Substitutions in a 70-residue minibinder designed against bacterial CheW

Target sequence, CheW: MLFILFQLGQDRYALDASNLVEILPLAQVKALPHAPVGIAGIIDYHGVTLPVIDLSDLALGHPSVARISTRILIAEIATGRRFALIAERANRLLQRDATDFVEPEVTVEAAPYLGPITRDDSGIVQWITPQKLFSNAVCDALYQQAREAA

Starting binder sequence: MYLSKLVKFDPKTKEITVLGTRIFSNKKKMEKFQDDQSDRLYEKYGTDFLYAYQTSENKNDLNSSPDEEQ

Modelled complex:
Amino acid sequence: MLFILFQLGQDRYALDASNLVEILPLAQVKALPHAPVGIAGIIDYHGVTLPVIDLSDLALGHPSVARISTRILIAEIATGRRFALIAERANRLLQRDATDFVEPEVTVEAAPYLGPITRDDSGIVQWITPQKLFSNAVCDALYQQAREAA
Amino acid sequence: MYLSKLVKFDPKTKEITVLGTRIFSNKKKMEKFQDDQSDRLYEKYGTDFLYAYQTSENKNDLNSSPDEEQ
Repeated sequence: MLFILFQLGQDRYALDASNLVEILPLAQVKALPHAPVGIAGIIDYHGVTLPVIDLSDLALGHPSVARISTRILIAEIATGRRFALIAERANRLLQRDATDFVEPEVTVEAAPYLGPITRDDSGIVQWITPQKLFSNAVCDALYQQAREAA
Repeated sequence: MYLSKLVKFDPKTKEITVLGTRIFSNKKKMEKFQDDQSDRLYEKYGTDFLYAYQTSENKNDLNSSPDEEQ
């Protein structure tokens, strides 16, 4: 499997590249009133309004730093459902089998999107599962709010 | 020895194109180089694709060997 590596703070994370639809430059995001923590707002992606999740804000409580290497990753989270994910330092690809990842001994209930871990020569890489960023009910509400705010 | 491939990845087609290759004898120097290049890659090639590094250890890719440790 091919993974895109990015950083949240000092730690490395992996997104399954098979779920990736497109990689875009960081763009201005329209604020979404009363959005959950980690929702930066909405963008227009080819005429479709998508919610934008700032992964650094969601995981660390502060917004991503705006560098040219800070990218918007359009990820398919279910059939016909996509998120726009803001991720810092998207600069490496990693080839691994799913069996190279192991469940961590300690899980974080507040962060179910933090999945199993693998190692490379530089340390730990943690697989992020965008499908688990929010519950189905929260996802349904986000897409309805995004359509209404468009 | 560490082989650092600069690649273009198209998320739509899943195609990988190798744009260049560098050889490093020191892993930390390679990783520092790759990290320092993050913004420069997008400045050089644009932002339409992923421009990233893949690393491998492969003796057969080192037949035109550079000098060790300079």

The site comprised several CheW strands and their neighbouring loops. In the starting model, binder strand 3 paired with the target backbone at N91 and L93, while binder helix 1 ran past target D121, R92, N91, S69, I68 and R71. Binder strands 1 and 2 and their connecting loop reached target L2, A17, L20 and E22. All structures and binding effects described here were computed from modelled interfaces, not measured. Each trial was made from, and compared with, the best design at that point, termed the parent sequence.

Trial 1. M30F replaced a methionine in binder helix 1 that had no consistent contact with CheW. In this binder, the substitution was predicted to leave binding essentially unaltered, and it was not kept. F30 and binder Y2 settled against target D121, and binder T55 extended the backbone pairing with target L93. However, binder E31 and Q34 lost their hydrogen bonds to the target, which may have offset the gains.

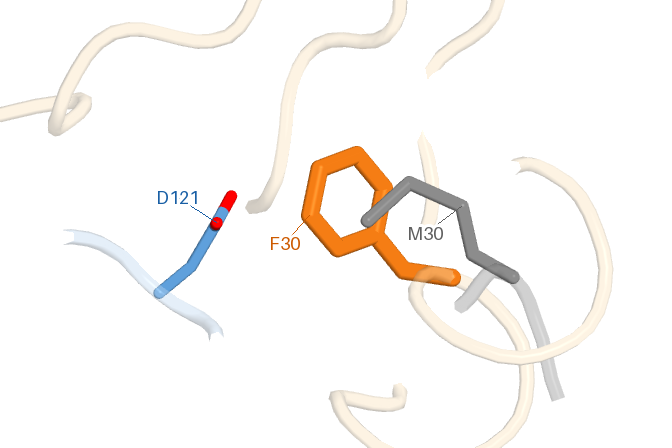
M30F beside target D121, with the old side chain in gray, the new one in orange and the target in blue. Throughout, dashed lines are the polar contacts of just the one model drawn; a bond that most other predictions lack is treated as absent in the text.

Trial 2. F9K put lysine in place of a strand 1 phenylalanine that rested on target L2 and A17. Predicted binding after F9K was worse than that of the parent sequence, which was retained. The variant could not be placed reliably on CheW. A charged amine was probably a poor substitute for an aromatic ring on this nonpolar patch.

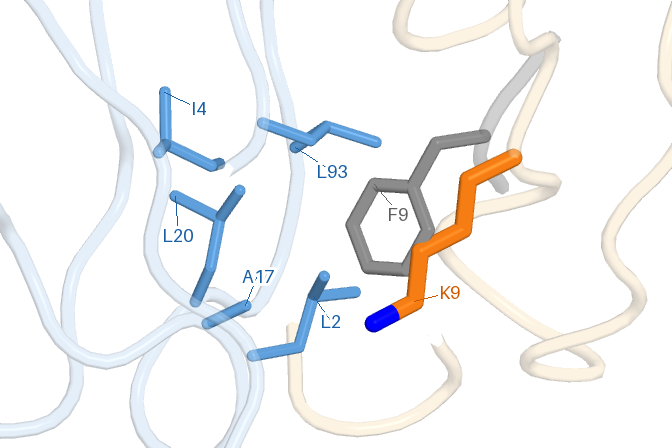
F9K, superimposed on the parent pose, with target L2, I4, A17, L20 and L93.

Trial 3. S38T added a methyl group to a helix 1 serine that lay against target N91 and hydrogen-bonded to it. In short, the prediction was better binding, and the variant became the parent sequence. T38 kept the same interactions. Elsewhere, binder F9 reached target L93 and the backbone of binder F49 bonded to target R71, while binder K14 left target S18. The branched threonine may have held the hydroxyl more firmly in position.

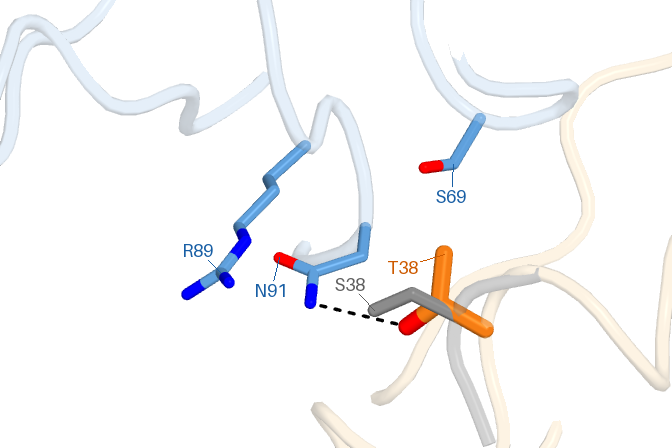
S38T with target S69, R89 and N91.

Trial 4. Y53F removed the hydroxyl from a strand 3 tyrosine whose backbone paired with target N91 and L93. In this binder, the substitution had no appreciable effect on computed binding, and tyrosine was retained. F53 paired in the same way, presumably because those hydrogen bonds involved only main-chain atoms.

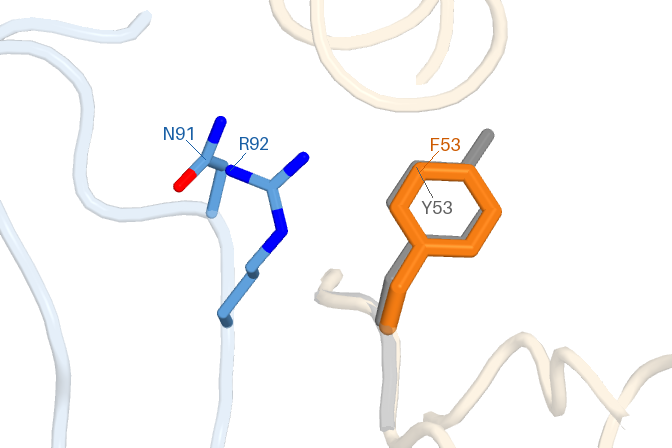
Y53F with target N91 and R92.

Trial 5. Q34Y replaced a helix 1 glutamine that lay along target R92 and hydrogen-bonded to it. Modelled binding after Q34Y fell below that of the parent sequence, and the substitution was dropped. Y34 lost R92 and only grazed target N91, although binder K14 regained target S18. The rigid ring probably could not meet the arginine as the flexible amide had.

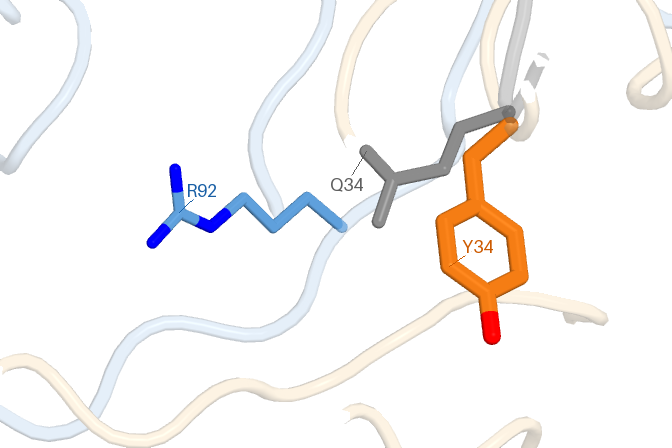
Q34Y with target R92.

Trial 6. V7L, E31D, D39E and Y42F were made together. V7, in strand 1, had only brushed target L93. In helix 1, E31 had hydrogen-bonded to target S122 and, through its backbone, to R92. D39 had touched target I68 and bonded to S69, and Y42 had covered target I68, S69 and R71 while bonding to R71. The forecast was much worse binding, and the set was discarded. No dependable pose emerged. Removing the tyrosine hydroxyl and changing the reach of both carboxylates may have disrupted the helix's polar contacts, but no single substitution could be blamed.

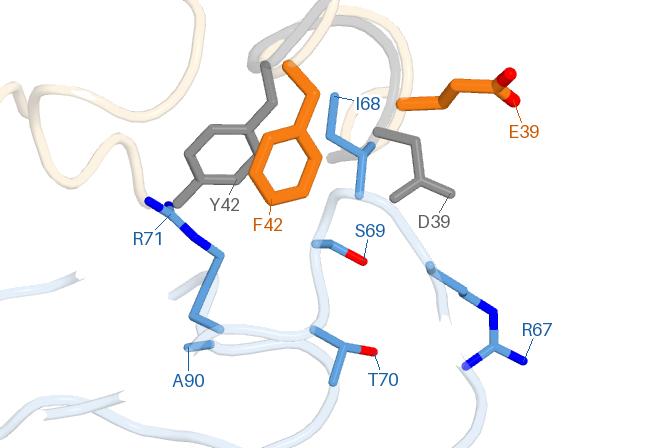
Y42F and D39E, superimposed on the parent pose, with target R67 to R71 and A90.

Trial 7. D35Y replaced a helix 1 aspartate that formed a salt bridge with target R92 and a hydrogen bond with N91. In this binder, D35Y reduced predicted binding and was not kept. Y35 instead leaned on target R89 and hydrogen-bonded to it. Binder E43 gained contact with target I68, while binder E31 came close to the similarly charged target D121. The new contacts apparently did not make up for the lost charge pairing.

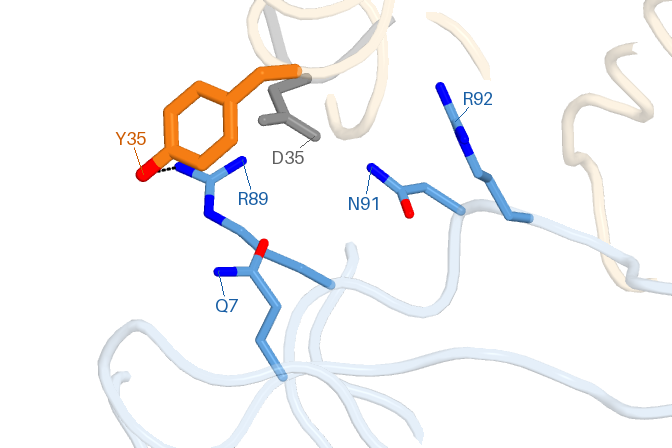
D35Y with target Q7, R89, N91 and R92.

Trial 8. L50W enlarged a strand 3 leucine that sat among target I4, I23, A90 and L93. Computed binding after L50W was far worse than that of the parent sequence, so leucine stayed. The binder's placement became uncertain. The indole was probably too bulky for this hydrophobic pocket and may have pushed the paired strands apart.

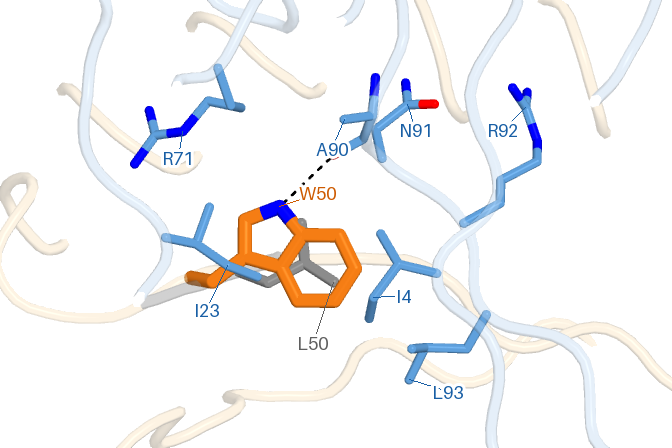
L50W with target I4, I23, R71 and A90 to L93.

Trial 9. T38I replaced the helix 1 threonine that touched and hydrogen-bonded to target N91. Put briefly, much weaker binding was expected, and threonine was retained. The model gave no trustworthy arrangement of the complex. Isoleucine is branched like threonine but carries an ethyl group in place of the hydroxyl, which suggested that this position needed a small hydrogen-bonding side chain.

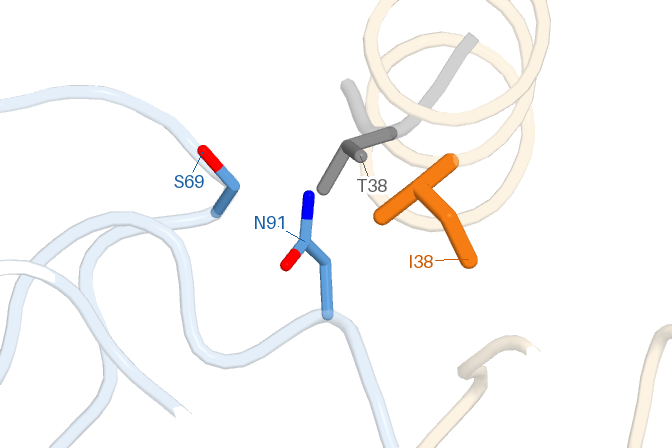
T38I, superimposed on the parent pose, with target S69 and N91.

Trial 10. K27A, D35T, F49Y and L50R were combined. In helix 1, K27 had touched target D121 and bonded to its backbone, and D35 had engaged target N91 and R92. The backbone of loop residue F49 had bonded to target R71, and L50 had filled the pocket at target I4, I23, A90 and L93. In this binder, the combination sharply reduced predicted binding and was rejected. New contacts could not be assigned with confidence. Burying an arginine and losing the R92 salt bridge were both plausible causes, which this trial could not separate.

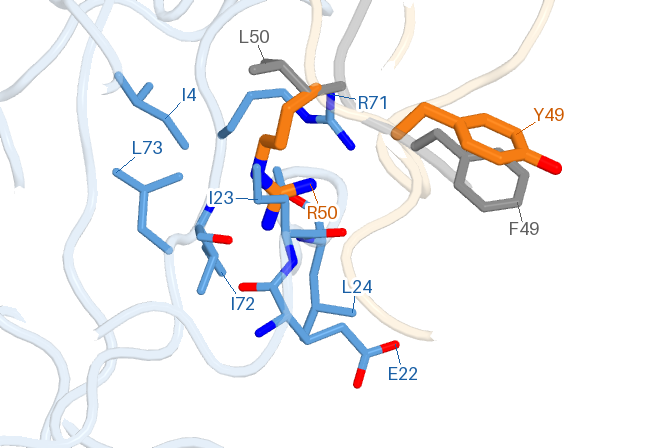
L50R and F49Y, superimposed on the parent pose, with target I4, E22 to L24 and R71 to L73.

Trial 11. K14T, E31Q, Y53W and S56H were introduced together. K14, in strand 2, had bonded to the target backbone at A17 and L20, and E31, in helix 1, to target R92 and S122. In strand 3, Y53 had paired with target N91 and L93, and S56 had lain at the edge of target D121. Expected binding was far below that of the parent sequence, and none was kept. The variant had no well-defined position on CheW. Threonine's shorter reach or tryptophan's bulk might have contributed, but neither was tested alone.

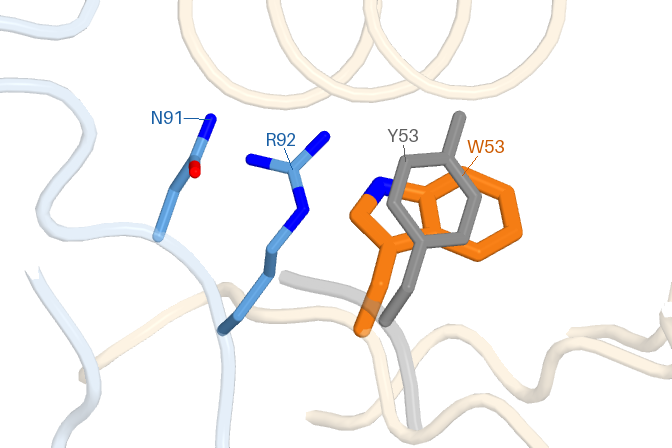
Y53W with target N91 and R92.

Trial 12. D35I placed isoleucine at the helix 1 position where aspartate bonded to target N91 and paired with the charge of R92. The prediction, in brief, was much worse binding, and aspartate stayed. No reliable pose was obtained. Isoleucine offers neither aspartate's charge nor tyrosine's hydroxyl, so it was probably left without a partner on this polar, arginine-rich surface.

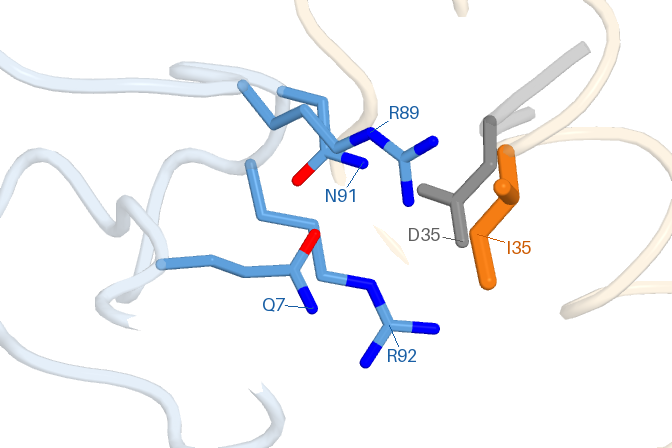
D35I with target Q7, R89, N91 and R92.

Trial 13. L50M exchanged the strand 3 leucine, which contacted target I4, I23, A90 and L93, for an unbranched side chain of similar size. In this binder, L50M lowered modelled binding and was not adopted. M50 held only target I23. Binder F9, P11 and K12 lost contact with target L93, I23 and E22, respectively, although binder K14 and A52 gained target S18 and L93. Flexible methionine seemed to fill the pocket less well.

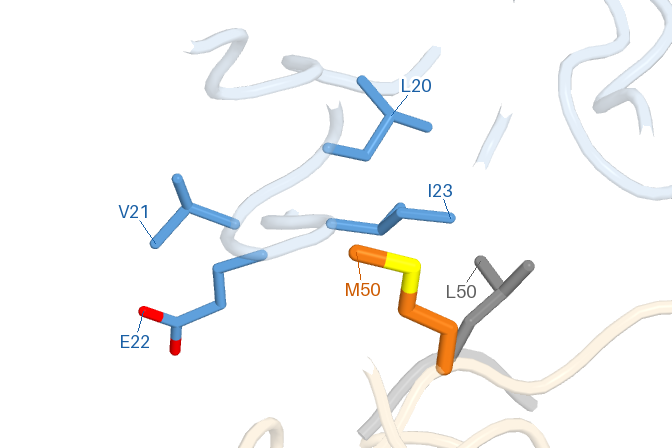
L50M, with the parent binder superimposed on the variant's pose, beside target L20 to I23.

Trial 14. L50F put an aromatic ring where the same leucine met target I4, I23, A90 and L93. Predicted binding after L50F was weaker than that of the parent sequence, which was retained. F50 kept all of these partners except A90. Binder K14 and A52 again gained target S18 and L93, but binder K12 lost its salt bridge with target E22, and binder D39 its bond to the target S69 backbone. The pocket appeared to admit the ring at the expense of polar contacts elsewhere.

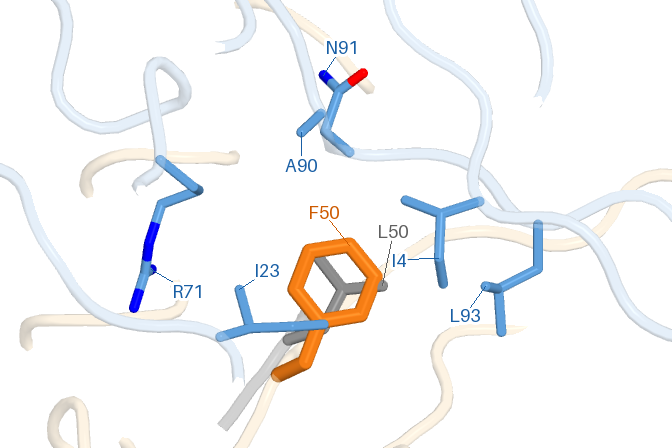
L50F with target I4, I23, R71, A90, N91 and L93.

Trial 15. P11A replaced a proline, in the loop between strands 1 and 2, that rested on target L20, E22 and I23. In short, stronger binding was predicted, and the variant became the parent sequence. A11 kept E22 and I23, while binder F9 gained target I23 and binder K14 gained target S18. A smaller, less constrained residue may have let the flanking strands settle closer to CheW.

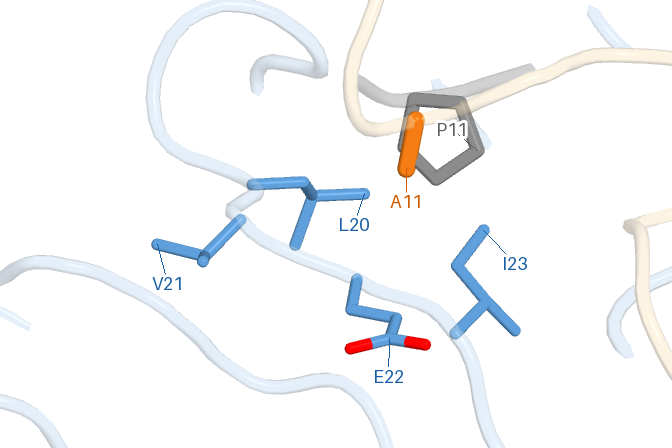
P11A with target L20, V21, E22 and I23.

Trial 16. K8R, I16L, Q54E and E57K were made together. K8, in strand 1, had no persistent target contact, and I16, in strand 2, lay on target L2 and L93. In strand 3, Q54 touched target L93, and E57 sat near the like charge of target D121. In this binder, the set boosted computed binding and entered the parent sequence. R8 remained off the target and L16 kept L2. E54 only skimmed target L93 and Q95, as K57 did D121. Binder K27 gained bonds to the target D121 backbone and S122, and binder A52 reached target L93. Binder F9 and L50 left L93, and binder K14 lost its bond to target A17. Relief of repulsion at D121 was a plausible explanation, but no substitution was isolated.

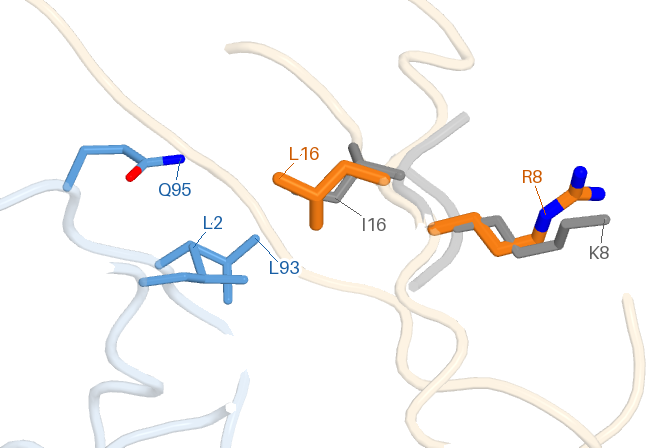
I16L and K8R with target L2, L93 and Q95.

Trial 17. Y53F was repeated in the updated parent sequence, where the tyrosine backbone still paired with target N91 and L93. Modelled binding was now worse than that of the parent sequence, and tyrosine stayed. F53 preserved the pairing, but binder K27 lost its bond to target S122. The local contacts did not explain the result, and the contrast with trial 4 suggested a dependence on the surrounding sequence.

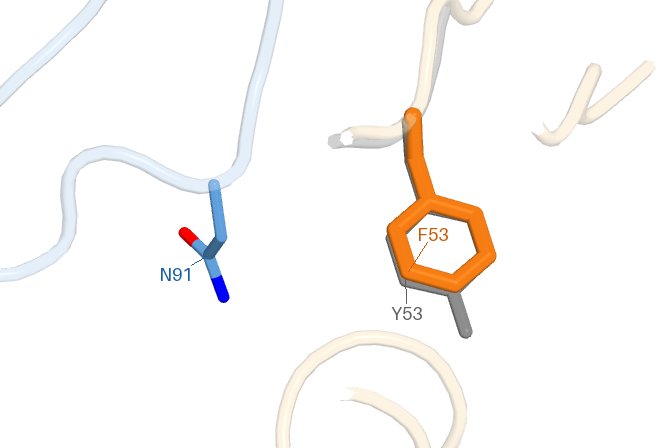
Y53F with target N91.

Trial 18. F33Y added a hydroxyl to a helix 1 phenylalanine that made no sustained contact with CheW. The expectation was little or no change in binding, and the parent sequence was retained. Y33 also stayed clear of the target, which probably explained the lack of effect.

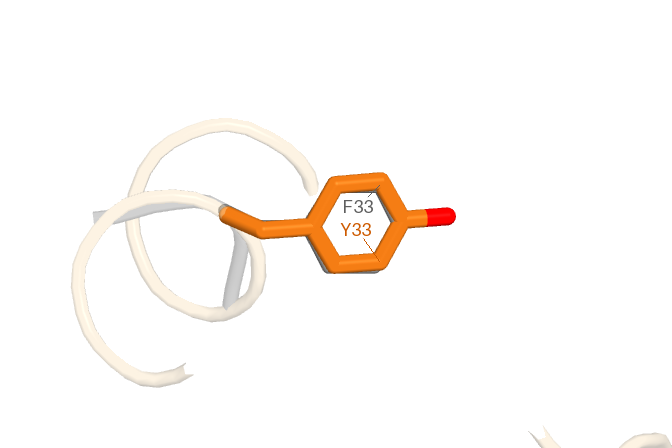
F33Y, with no target residue near enough to be drawn.

The best design was that of trial 16, carrying K8R, P11A, I16L, S38T, Q54E and E57K. It was predicted to bind far better than the starting design, and its interface was modelled with confidence.

Final binder sequence: MYLSKLVRFDAKTKELTVLGTRIFSNKKKMEKFQDDQTDRLYEKYGTDFLYAYETSKNKNDLNSSPDEEQ

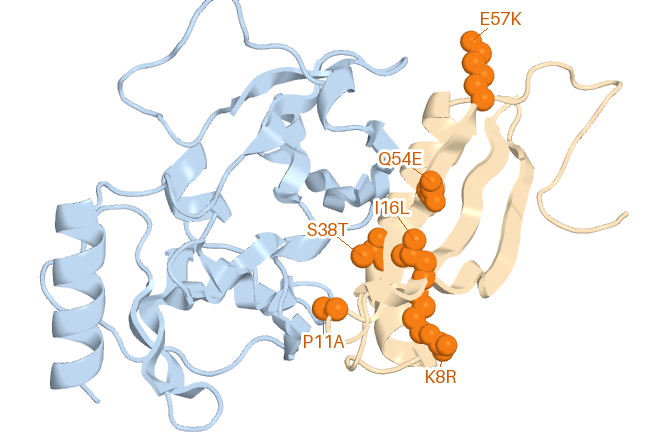
The final complex, with CheW in pale blue, the binder in pale orange and the side chains that differ from the start as orange spheres.

The predictions favored a binder that paired a strand with CheW N91 and L93 and set closely fitted nonpolar side chains beside it. Binder Y53 supplied the backbone pairing, with tyrosine a safer choice than phenylalanine. Binder position 50 favored leucine against target I4 and I23, as methionine and phenylalanine fared worse and tryptophan far worse. Phenylalanine was preferred to lysine at binder position 9, over target L2 and A17, and alanine to proline at position 11.

Along binder helix 1, the predictions favored polar side chains matched to target N91 and R92: glutamine at 34, aspartate at 35 and a small hydroxyl-bearing residue, preferably threonine, at 38. Binder D39 and Y42 held target S69 and R71, and lysines at binder positions 27 and 57 lay near target D121, although these positions were varied only in combinations. The changes to avoid, by these predictions, were charge or extra bulk on the hydrophobic patches, and aromatic or aliphatic replacements for the polar side chains facing N91 and R92.